Interviewer: The site centres on a serine, the residue where acyl carrier proteins typically carry their phosphopantetheine arm. Our target is an acyl carrier protein from Streptomycetaceae, and our binder is a 92-residue minibinder.

Target sequence: MVRAQLAAHAELHPAADQLARTDDLYDHGLTSLASARIMLAVEGELGIEFPERLLGKALFSSIGRLTDACAELVDARSGSVTRGVAS

Starting binder: SNNLIEPSKPPKSKLGREYVKQAQLISLLFVDLAKEARKKGEKVPPQTTKDNKDDLQTLLQDFKKKNVSQEDKQILKDLVEKIIKNIEELAQ

A model of the two together, with the target as the first chain:
């Protein structure tokens, strides 16, 4: 999912499917506009919202960090969604 | 939390709200960059400042080409101008 959003919104060198999980995305062509577009797309696709404390260069320092942040937010939201169904 | 620069009012279209969010995300990412530079006793590189301002202008020009109201275009324009001013202040 994250690599697909990188490919859709960024012109990385090398392409997202060739980058290691630990490669820094800004070193490989990520722009601030692409970052914003990827964040919005990921939020919509996963039904999550990135808290302001996570917004920064570190979040985009690697595919791994972005993927792990998304997984943690999905897990945290899942508990709330279960409660929301009951009401 | 209080670093978010808000539009004067929410745009009416879904596309307008998406573009406002993108502008706000660019702004928040720049605020973080400026904070990290300050921790190191450094200034944000001038090319980085220019690139972020250029990205905001690109976002605005892309939005102006969309089939959306002039009101929504003005909302994003005013927001982009506020964010650019804040970027310039943070870069000093």
């Amino acid at each position: 999912m994250v690599r697909a959003q990188l490919a859709a919104h960024a012109e990385l060198h090398p392409a997202a499917d060739q980058l290691a999980r630990t490669d820094d995305l800004y070193d490989h062509g990520l722009t601030s506009l692409a970052s914003a577009r990827i964040m919005l797309a990921v939020e919509g696709e996963l039904g999550i919202e990135f808290p302001e404390r996570l917004l920064g260069k570190a979040l985009f320092s690697s595919i791994g960090r972005l993927t792990d942040a998304c997984a943690e937010l999905v897990d945290a939201r899942s508990g709330s969604v279960t409660r929301g169904v009951a009401s | 939390s209080n670093n978010l620069i808000e539009p004067s009012k929410p745009p009416k279209s879904k596309l307008g709200r998406e573009y406002v969010k993108q502008a706000q995300l660019i702004s928040l990412l720049f605020v973080d960059l400026a904070k990290e530079a300050r921790k190191k006793g450094e200034k944000v590189p001038p090319q980085t400042t220019k690139d972020n301002k250029d990205d905001l202008q690109t976002l605005l020009q892309d939005f102006k080409k969309k089939n959306v109201s002039q009101e929504d275009k003005q909302i994003l324009k005013d927001l982009v101008e506020k964010i650019i001013k804040n970027i310039e202040e943070l870069a000093q």

What are your answers based on?

Designer: Every structure and effect here comes from computer prediction, with nothing measured. The binder starts with its first helix across the target's Met39, Leu40 and Leu55, and its second beside the target's Ser32, Leu33 and Arg37. Substitutions are always in the binder, and each design is built on the current lead, initially the starting sequence.

Interviewer: Take arginine in place of Ser1, which hydrogen-bonds through the backbone to target Glu52, and tryptophan in place of Glu18, which lies against target Leu40. How does this design fare?

Designer: It is predicted to fare worse. Arg1 finds no steady partner, while Trp18 still meets Leu40. Binder Lys21 loses its salt bridge to target Glu43, and binder Asp32 its hydrogen bond to target Lys57. Those losses may explain it, though neither substitution can be singled out.

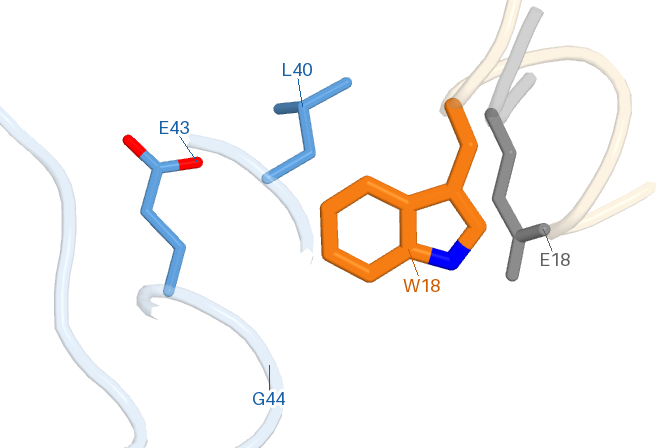
Tryptophan in place of Glu18 near target Leu40 and Glu43, with the old side chain gray, the new one orange and target residues blue. These views use one predicted model apiece and draw its polar contacts as dashes; a bond that most other predictions lack is treated as absent in the text.

Interviewer: Try methionine in place of Gln24, which has no steady contact, and tyrosine in place of Asn52, which hydrogen-bonds to target Ser32. Do they cost us binding?

Designer: No, predicted binding improves, and this becomes the current lead. Tyr52 rests against Ser32, while Met24 has no steady partner. Some hydrogen bonds go, but the first helix gains packing on target Ser35, Ala36 and Met39. A snugger fit may be what the pair contributes.

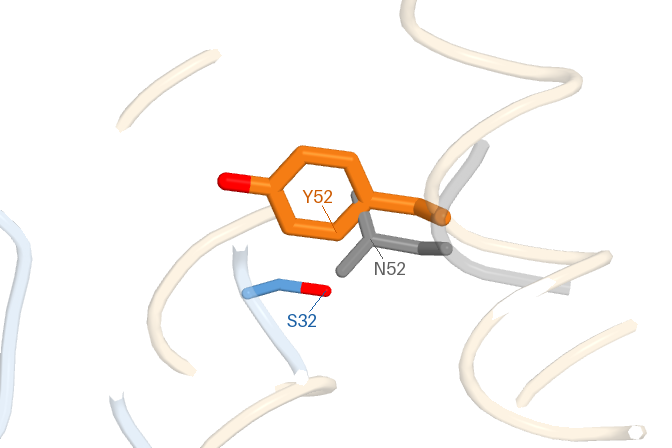
Tyrosine in place of Asn52, beside target Ser32.

Interviewer: Now glutamate in place of Asp32, which hydrogen-bonds to the backbone of target Lys57, and asparagine in place of Asp55, which bonds to target Ser32's side chain and the backbone of Ser32 and Leu33. Better or worse?

Designer: Far worse, by prediction. Both sets of backbone bonds vanish, and Glu32 approaches the like-charged target Glu52. Asn55 keeps a bond to Ser32 and contact with Leu33. Aspartate suits the exposed backbone NH groups at a helix's start, so neutralizing it could hurt, as could lengthening Asp32.

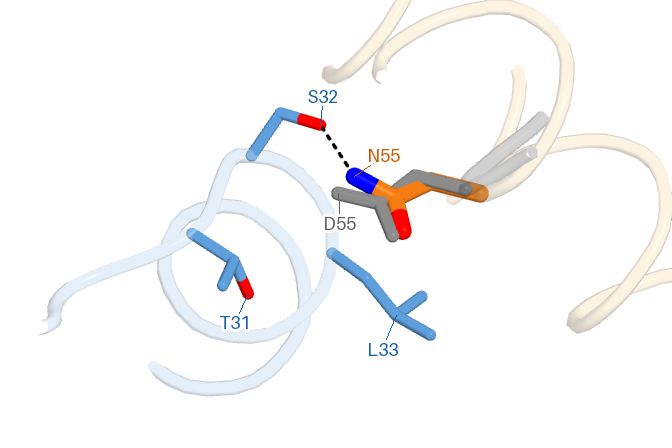
Asparagine in place of Asp55, with target Thr31, Ser32 and Leu33.

Interviewer: How is binding affected by aspartate in place of Glu18, against target Leu40, and phenylalanine in place of Lys21, which touches target Met39 and pairs with Glu43?

Designer: Negatively, in the model. Asp18 still reaches Leu40, and Phe21 lies against Met39, Leu40 and Glu43. The ring cannot form a salt bridge, and binder Leu25 loses some packing, either of which may matter.

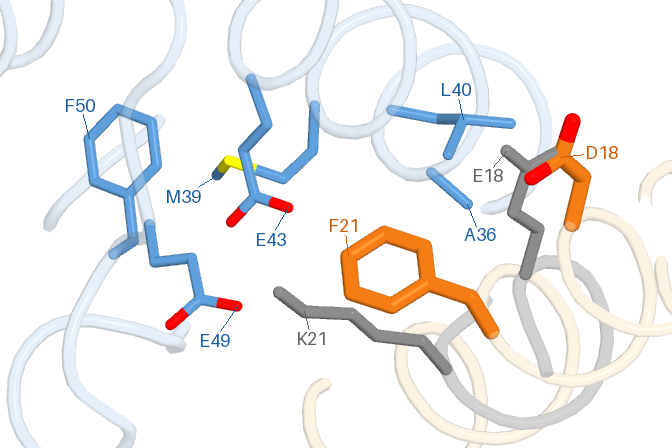
Phenylalanine in place of Lys21 and aspartate in place of Glu18, near target Met39, Leu40 and Glu43.

Interviewer: Consider valine in place of Leu25, nestled among target Ser35, Ala36, Met39, Leu55 and Phe60, and glycine in place of Asp62, salt-bridged to target Arg37. How does that rank against the current lead?

Designer: Predicted binding looks equivalent, so the lead stays. Val25 reaches only Ala36 and Met39, and Gly62 has no steady contact. Binder Leu29 picks up target Phe60, perhaps compensating for the smaller side chain. The Arg37 bridge seems dispensable here.

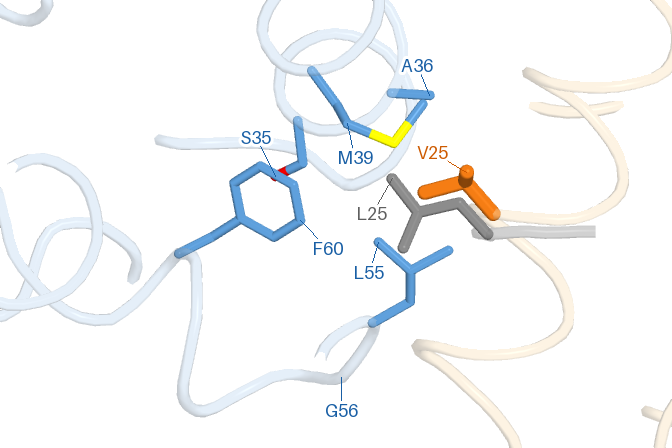
Valine in place of Leu25, with target Ala36, Met39, Leu55 and Phe60.

Interviewer: What about serine in place of Lys21, the partner of target Met39 and Glu43, with leucine in place of Glu36, which grazes target Lys57?

Designer: It is expected to fare worse. Ser21 only brushes target Leu40, and Leu36 has no steady partner. Serine lacks lysine's reach and charge, a plausible cause, though Leu36 may contribute.

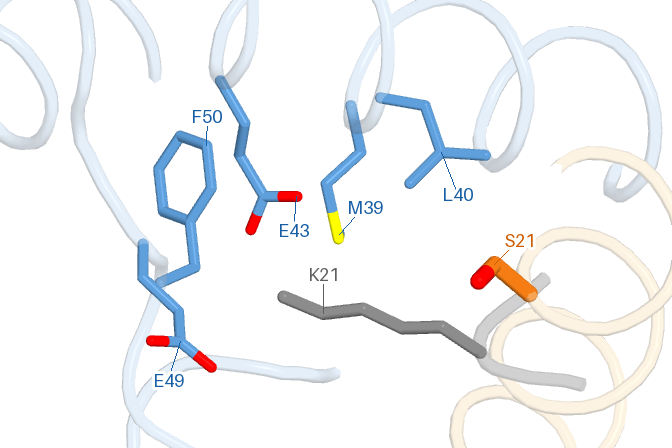
Serine in place of Lys21, near target Met39, Leu40 and Glu43.

Interviewer: Is there a cost to lysine in place of Leu4, a loop residue skimming target Glu52, plus glutamate in place of Lys35, which has no steady contact?

Designer: No, the model shows a gain, and both carry forward in the current lead. Lys4 forms a salt bridge with Glu52, while Glu35 stays off the target. Matching that acid with a positive charge is the likeliest reason, but the two effects aren't separated.

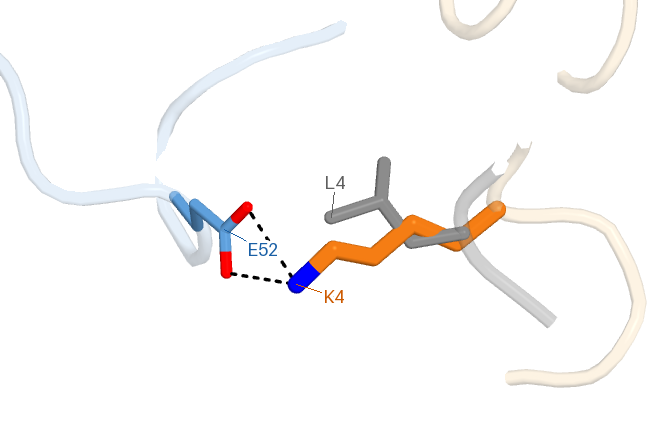
Lysine in place of Leu4, beside target Glu52.

Interviewer: Next, alanine in place of Glu36, now resting on target Lys57, and lysine in place of Leu59, which sits against target Leu33. Does binding come out better or worse?

Designer: The prediction is far worse. The model cannot place the binder reliably, so there are no new contacts to describe. A charge against hydrophobic Leu33 could be disruptive, and losing Glu36 may add to it.

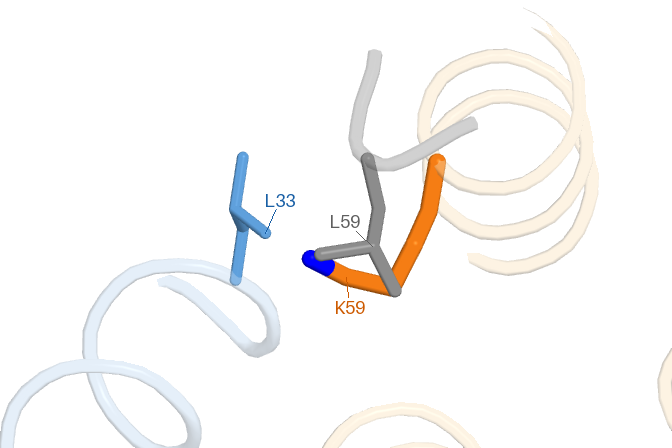
Lysine in place of Leu59, with target Leu33.

Interviewer: How does tyrosine in place of Leu79 affect binding? That leucine is in the third helix, with no steady target contact.

Designer: Positively, the model says, making this the current lead. Tyr79 stays off the target too, yet binder Lys21 and Leu28 gain packing on target Leu55, and Met24 on target Glu52. The effect is presumably indirect, perhaps through how the first helix sits.

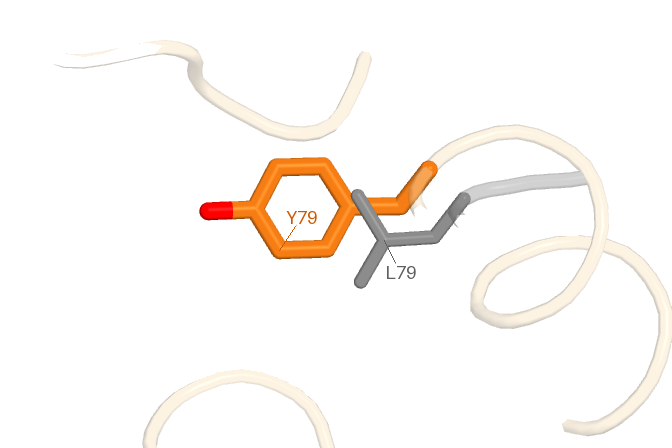
Tyrosine in place of Leu79, with no target residue close enough to be drawn.

Interviewer: Rank glutamate in place of Asp62, the partner of target Arg37, against the current lead. Which binds more strongly?

Designer: Neither, as modelled, so we keep aspartate. Glu62 makes the same salt bridge, and the flexible arginine can probably accommodate either length.

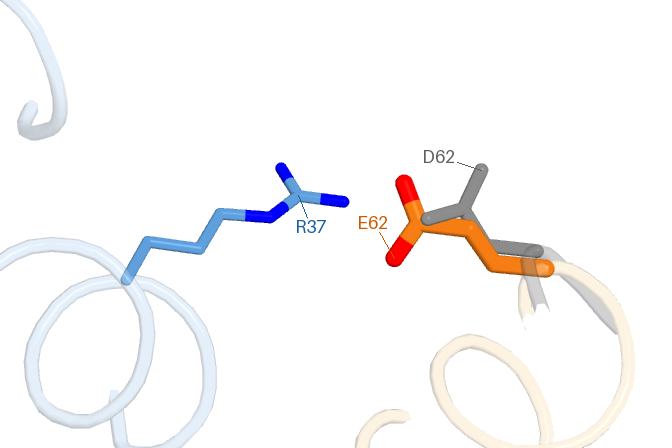
Glutamate in place of Asp62, beside target Arg37.

Interviewer: How do we fare with isoleucine in place of Leu28, against target Leu55, and valine in place of Asp32, bonded to the backbone of target Lys57?

Designer: Far worse, in the prediction. Ile28 keeps Leu55, but Val32 hardly reaches target Gly56, and binder Leu29 loses Gly56 and Lys57. Valine's side chain cannot accept a hydrogen bond, which I suspect matters most, although both newcomers also suit helices less well than leucine does.

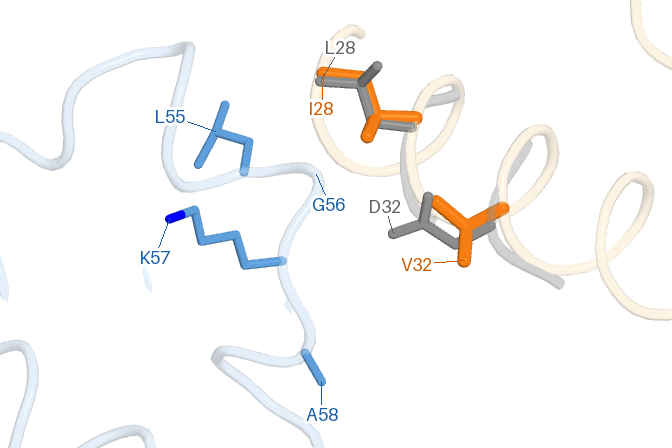
Valine in place of Asp32 and isoleucine in place of Leu28, with target Leu55, Gly56 and Lys57.

Interviewer: Does tryptophan in place of Asp32, on its own, cost anything? Again, the aspartate holds target Lys57's backbone.

Designer: Yes, the predicted loss is large. Trp32 lies on target Leu55 and Gly56 without that bond, and binder Lys21 loses target Met39, Phe50 and Leu55. This isolates position 32 and, alongside glutamate and valine, suggests that it needs a short hydrogen-bond acceptor.

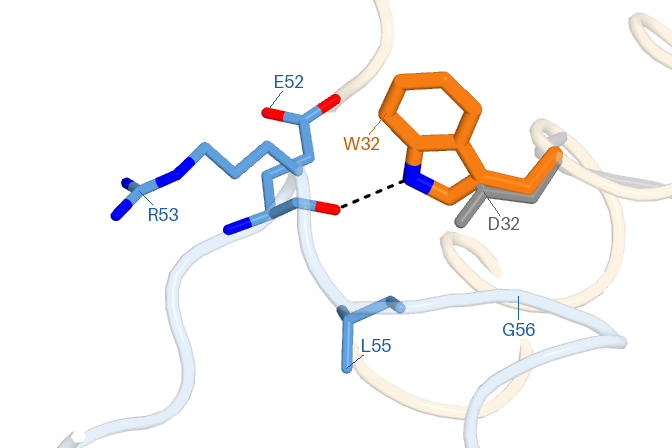
Tryptophan in place of Asp32 near target Leu55 and Gly56, with the old binder laid onto the new pose.

Interviewer: Take tyrosine in place of Leu25, in the pocket by target Met39, Leu55 and Phe60, and asparagine in place of Asp54, which has no steady contact. Better or worse?

Designer: Computed binding is far worse. Tyr25 hydrogen-bonds to target Glu43 but gives up Ser35 and Phe60, while Asn54 makes no steady contact. Binder Lys21 again loses Met39, Phe50 and Leu55. Since valine was tolerated, the ring may be too large, though Asn54 isn't ruled out.

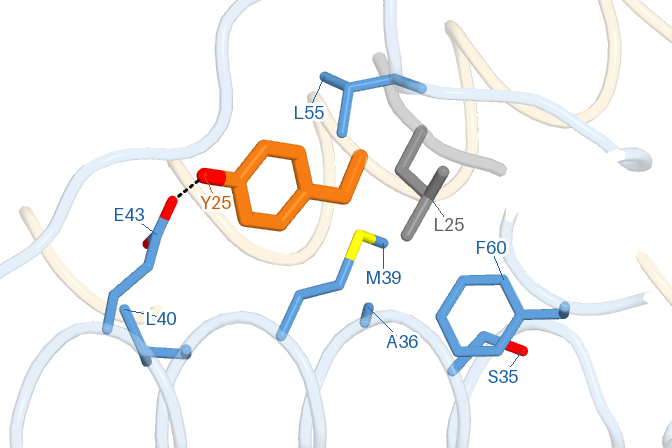
Tyrosine in place of Leu25, among target Met39, Glu43, Leu55 and Phe60.

Interviewer: How is binding affected by arginine in place of Leu28, which leans on target Leu55?

Designer: It isn't, really, in the model, and the lead stands. Arg28 keeps Leu55 and hydrogen-bonds to the backbone of target Glu52, while binder Lys4 loses its bridge to that residue. The gain and loss may cancel.

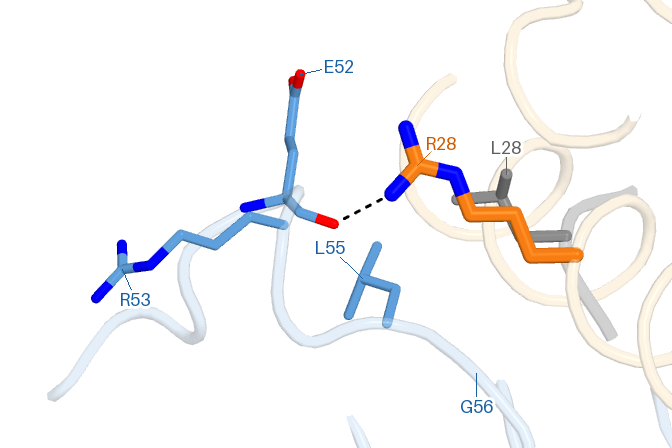
Arginine in place of Leu28, near target Glu52 and Leu55.

Interviewer: Now phenylalanine in place of that same Leu28, and arginine in place of Glu36, currently salt-bridged to target Lys57. Which ranks higher, this design or the current lead?

Designer: The lead is predicted to bind more strongly. Phe28 touches target Leu55 and Gly56, but Arg36 leaves Lys57 and merely grazes target Asp24. Binder Asp32 also loses its bond to Lys57's backbone. Either the charge reversal or the ring could be responsible.

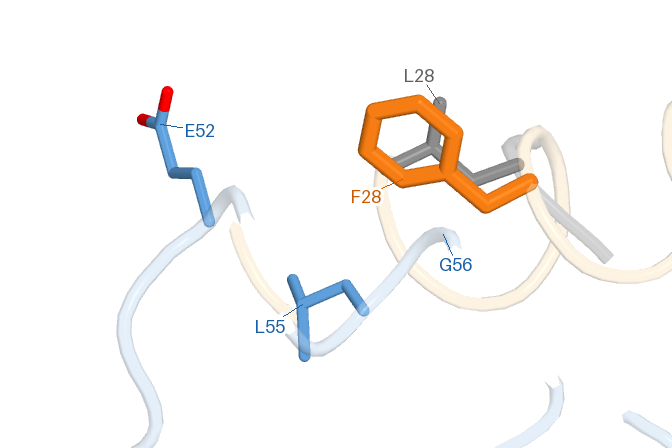
Phenylalanine in place of Leu28, with target Glu52, Leu55 and Gly56.

Interviewer: How about asparagine in place of Glu18, against target Leu40, with glutamine in place of Tyr52, against target Ser32?

Designer: The model has it faring worse. Asn18 keeps Leu40, Gln52 hydrogen-bonds to Ser32, and binder Leu29 loses target Tyr26. As with the original asparagine at 52, a hydrogen bond may be worth less than the ring's packing, but position 18 changes too.

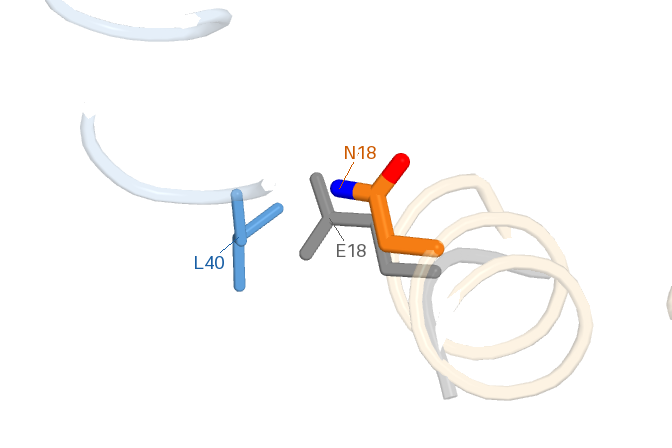
Asparagine in place of Glu18, beside target Leu40.

Interviewer: Consider aspartate in place of Lys21, which touches target Met39 and Leu55, pairs with Glu43 and bonds to Phe50's backbone, plus valine in place of binder Leu33, which grazes target Lys57. Any cost?

Designer: Yes, a large predicted one. Val33 packs against Lys57, but Asp21 meets only target Leu40, and binder Met24, Leu25 and Leu29 all shed contacts. A short acid probably suits this acidic neighbourhood poorly, consistent with the other replacements of Lys21.

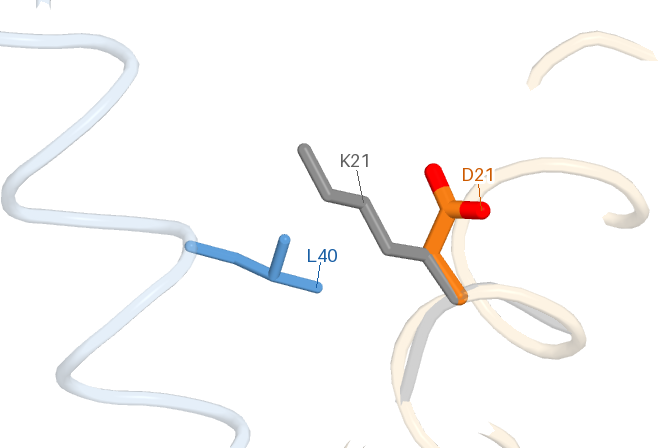
Aspartate in place of Lys21 near target Leu40, with the old binder laid onto the new pose.

Interviewer: Which design is best overall?

Designer: The one carrying Lys4, Met24, Glu35, Tyr52 and Tyr79. It is predicted to bind far better than the start, with a confidently modelled interface.

Final binder: SNNKIEPSKPPKSKLGREYVKQAMLISLLFVDLAEEARKKGEKVPPQTTKDYKDDLQTLLQDFKKKNVSQEDKQILKDYVEKIIKNIEELAQ

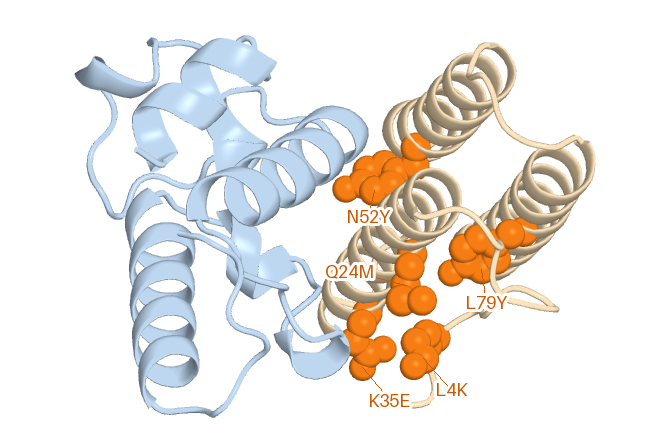
The whole final complex, with the target pale blue, the binder pale orange and side chains that differ from the start as orange spheres.

Interviewer: So what does this target want from a binder?

Designer: The predictions favor aspartates that grip its backbone: binder Asp32 at target Lys57, and Asp55 at target Ser32 and Leu33. Asp32 has the clearest evidence, since most other substitutions come in pairs. They also favor a long, positive side chain at binder position 21, reaching past target Met39 to Glu43, and a modest aliphatic one at 25, in the pocket by target Leu55 and Phe60.

Around these, the best design has leucine at 59 against target Leu33, tyrosine at 52 over target Ser32, and complementary charges in Lys4 and Glu36, facing target Glu52 and Lys57. Glu18 is worth keeping, though its contacts don't show why, and Tyr79 appears to help from outside the interface. Position 62 is forgiving, and 28 accepts arginine as well as leucine.

The predictions argue against lengthening Asp32 or making it hydrophobic, neutralizing Asp55, removing the charge at 21, crowding 25 with a ring, or putting a charge at 59.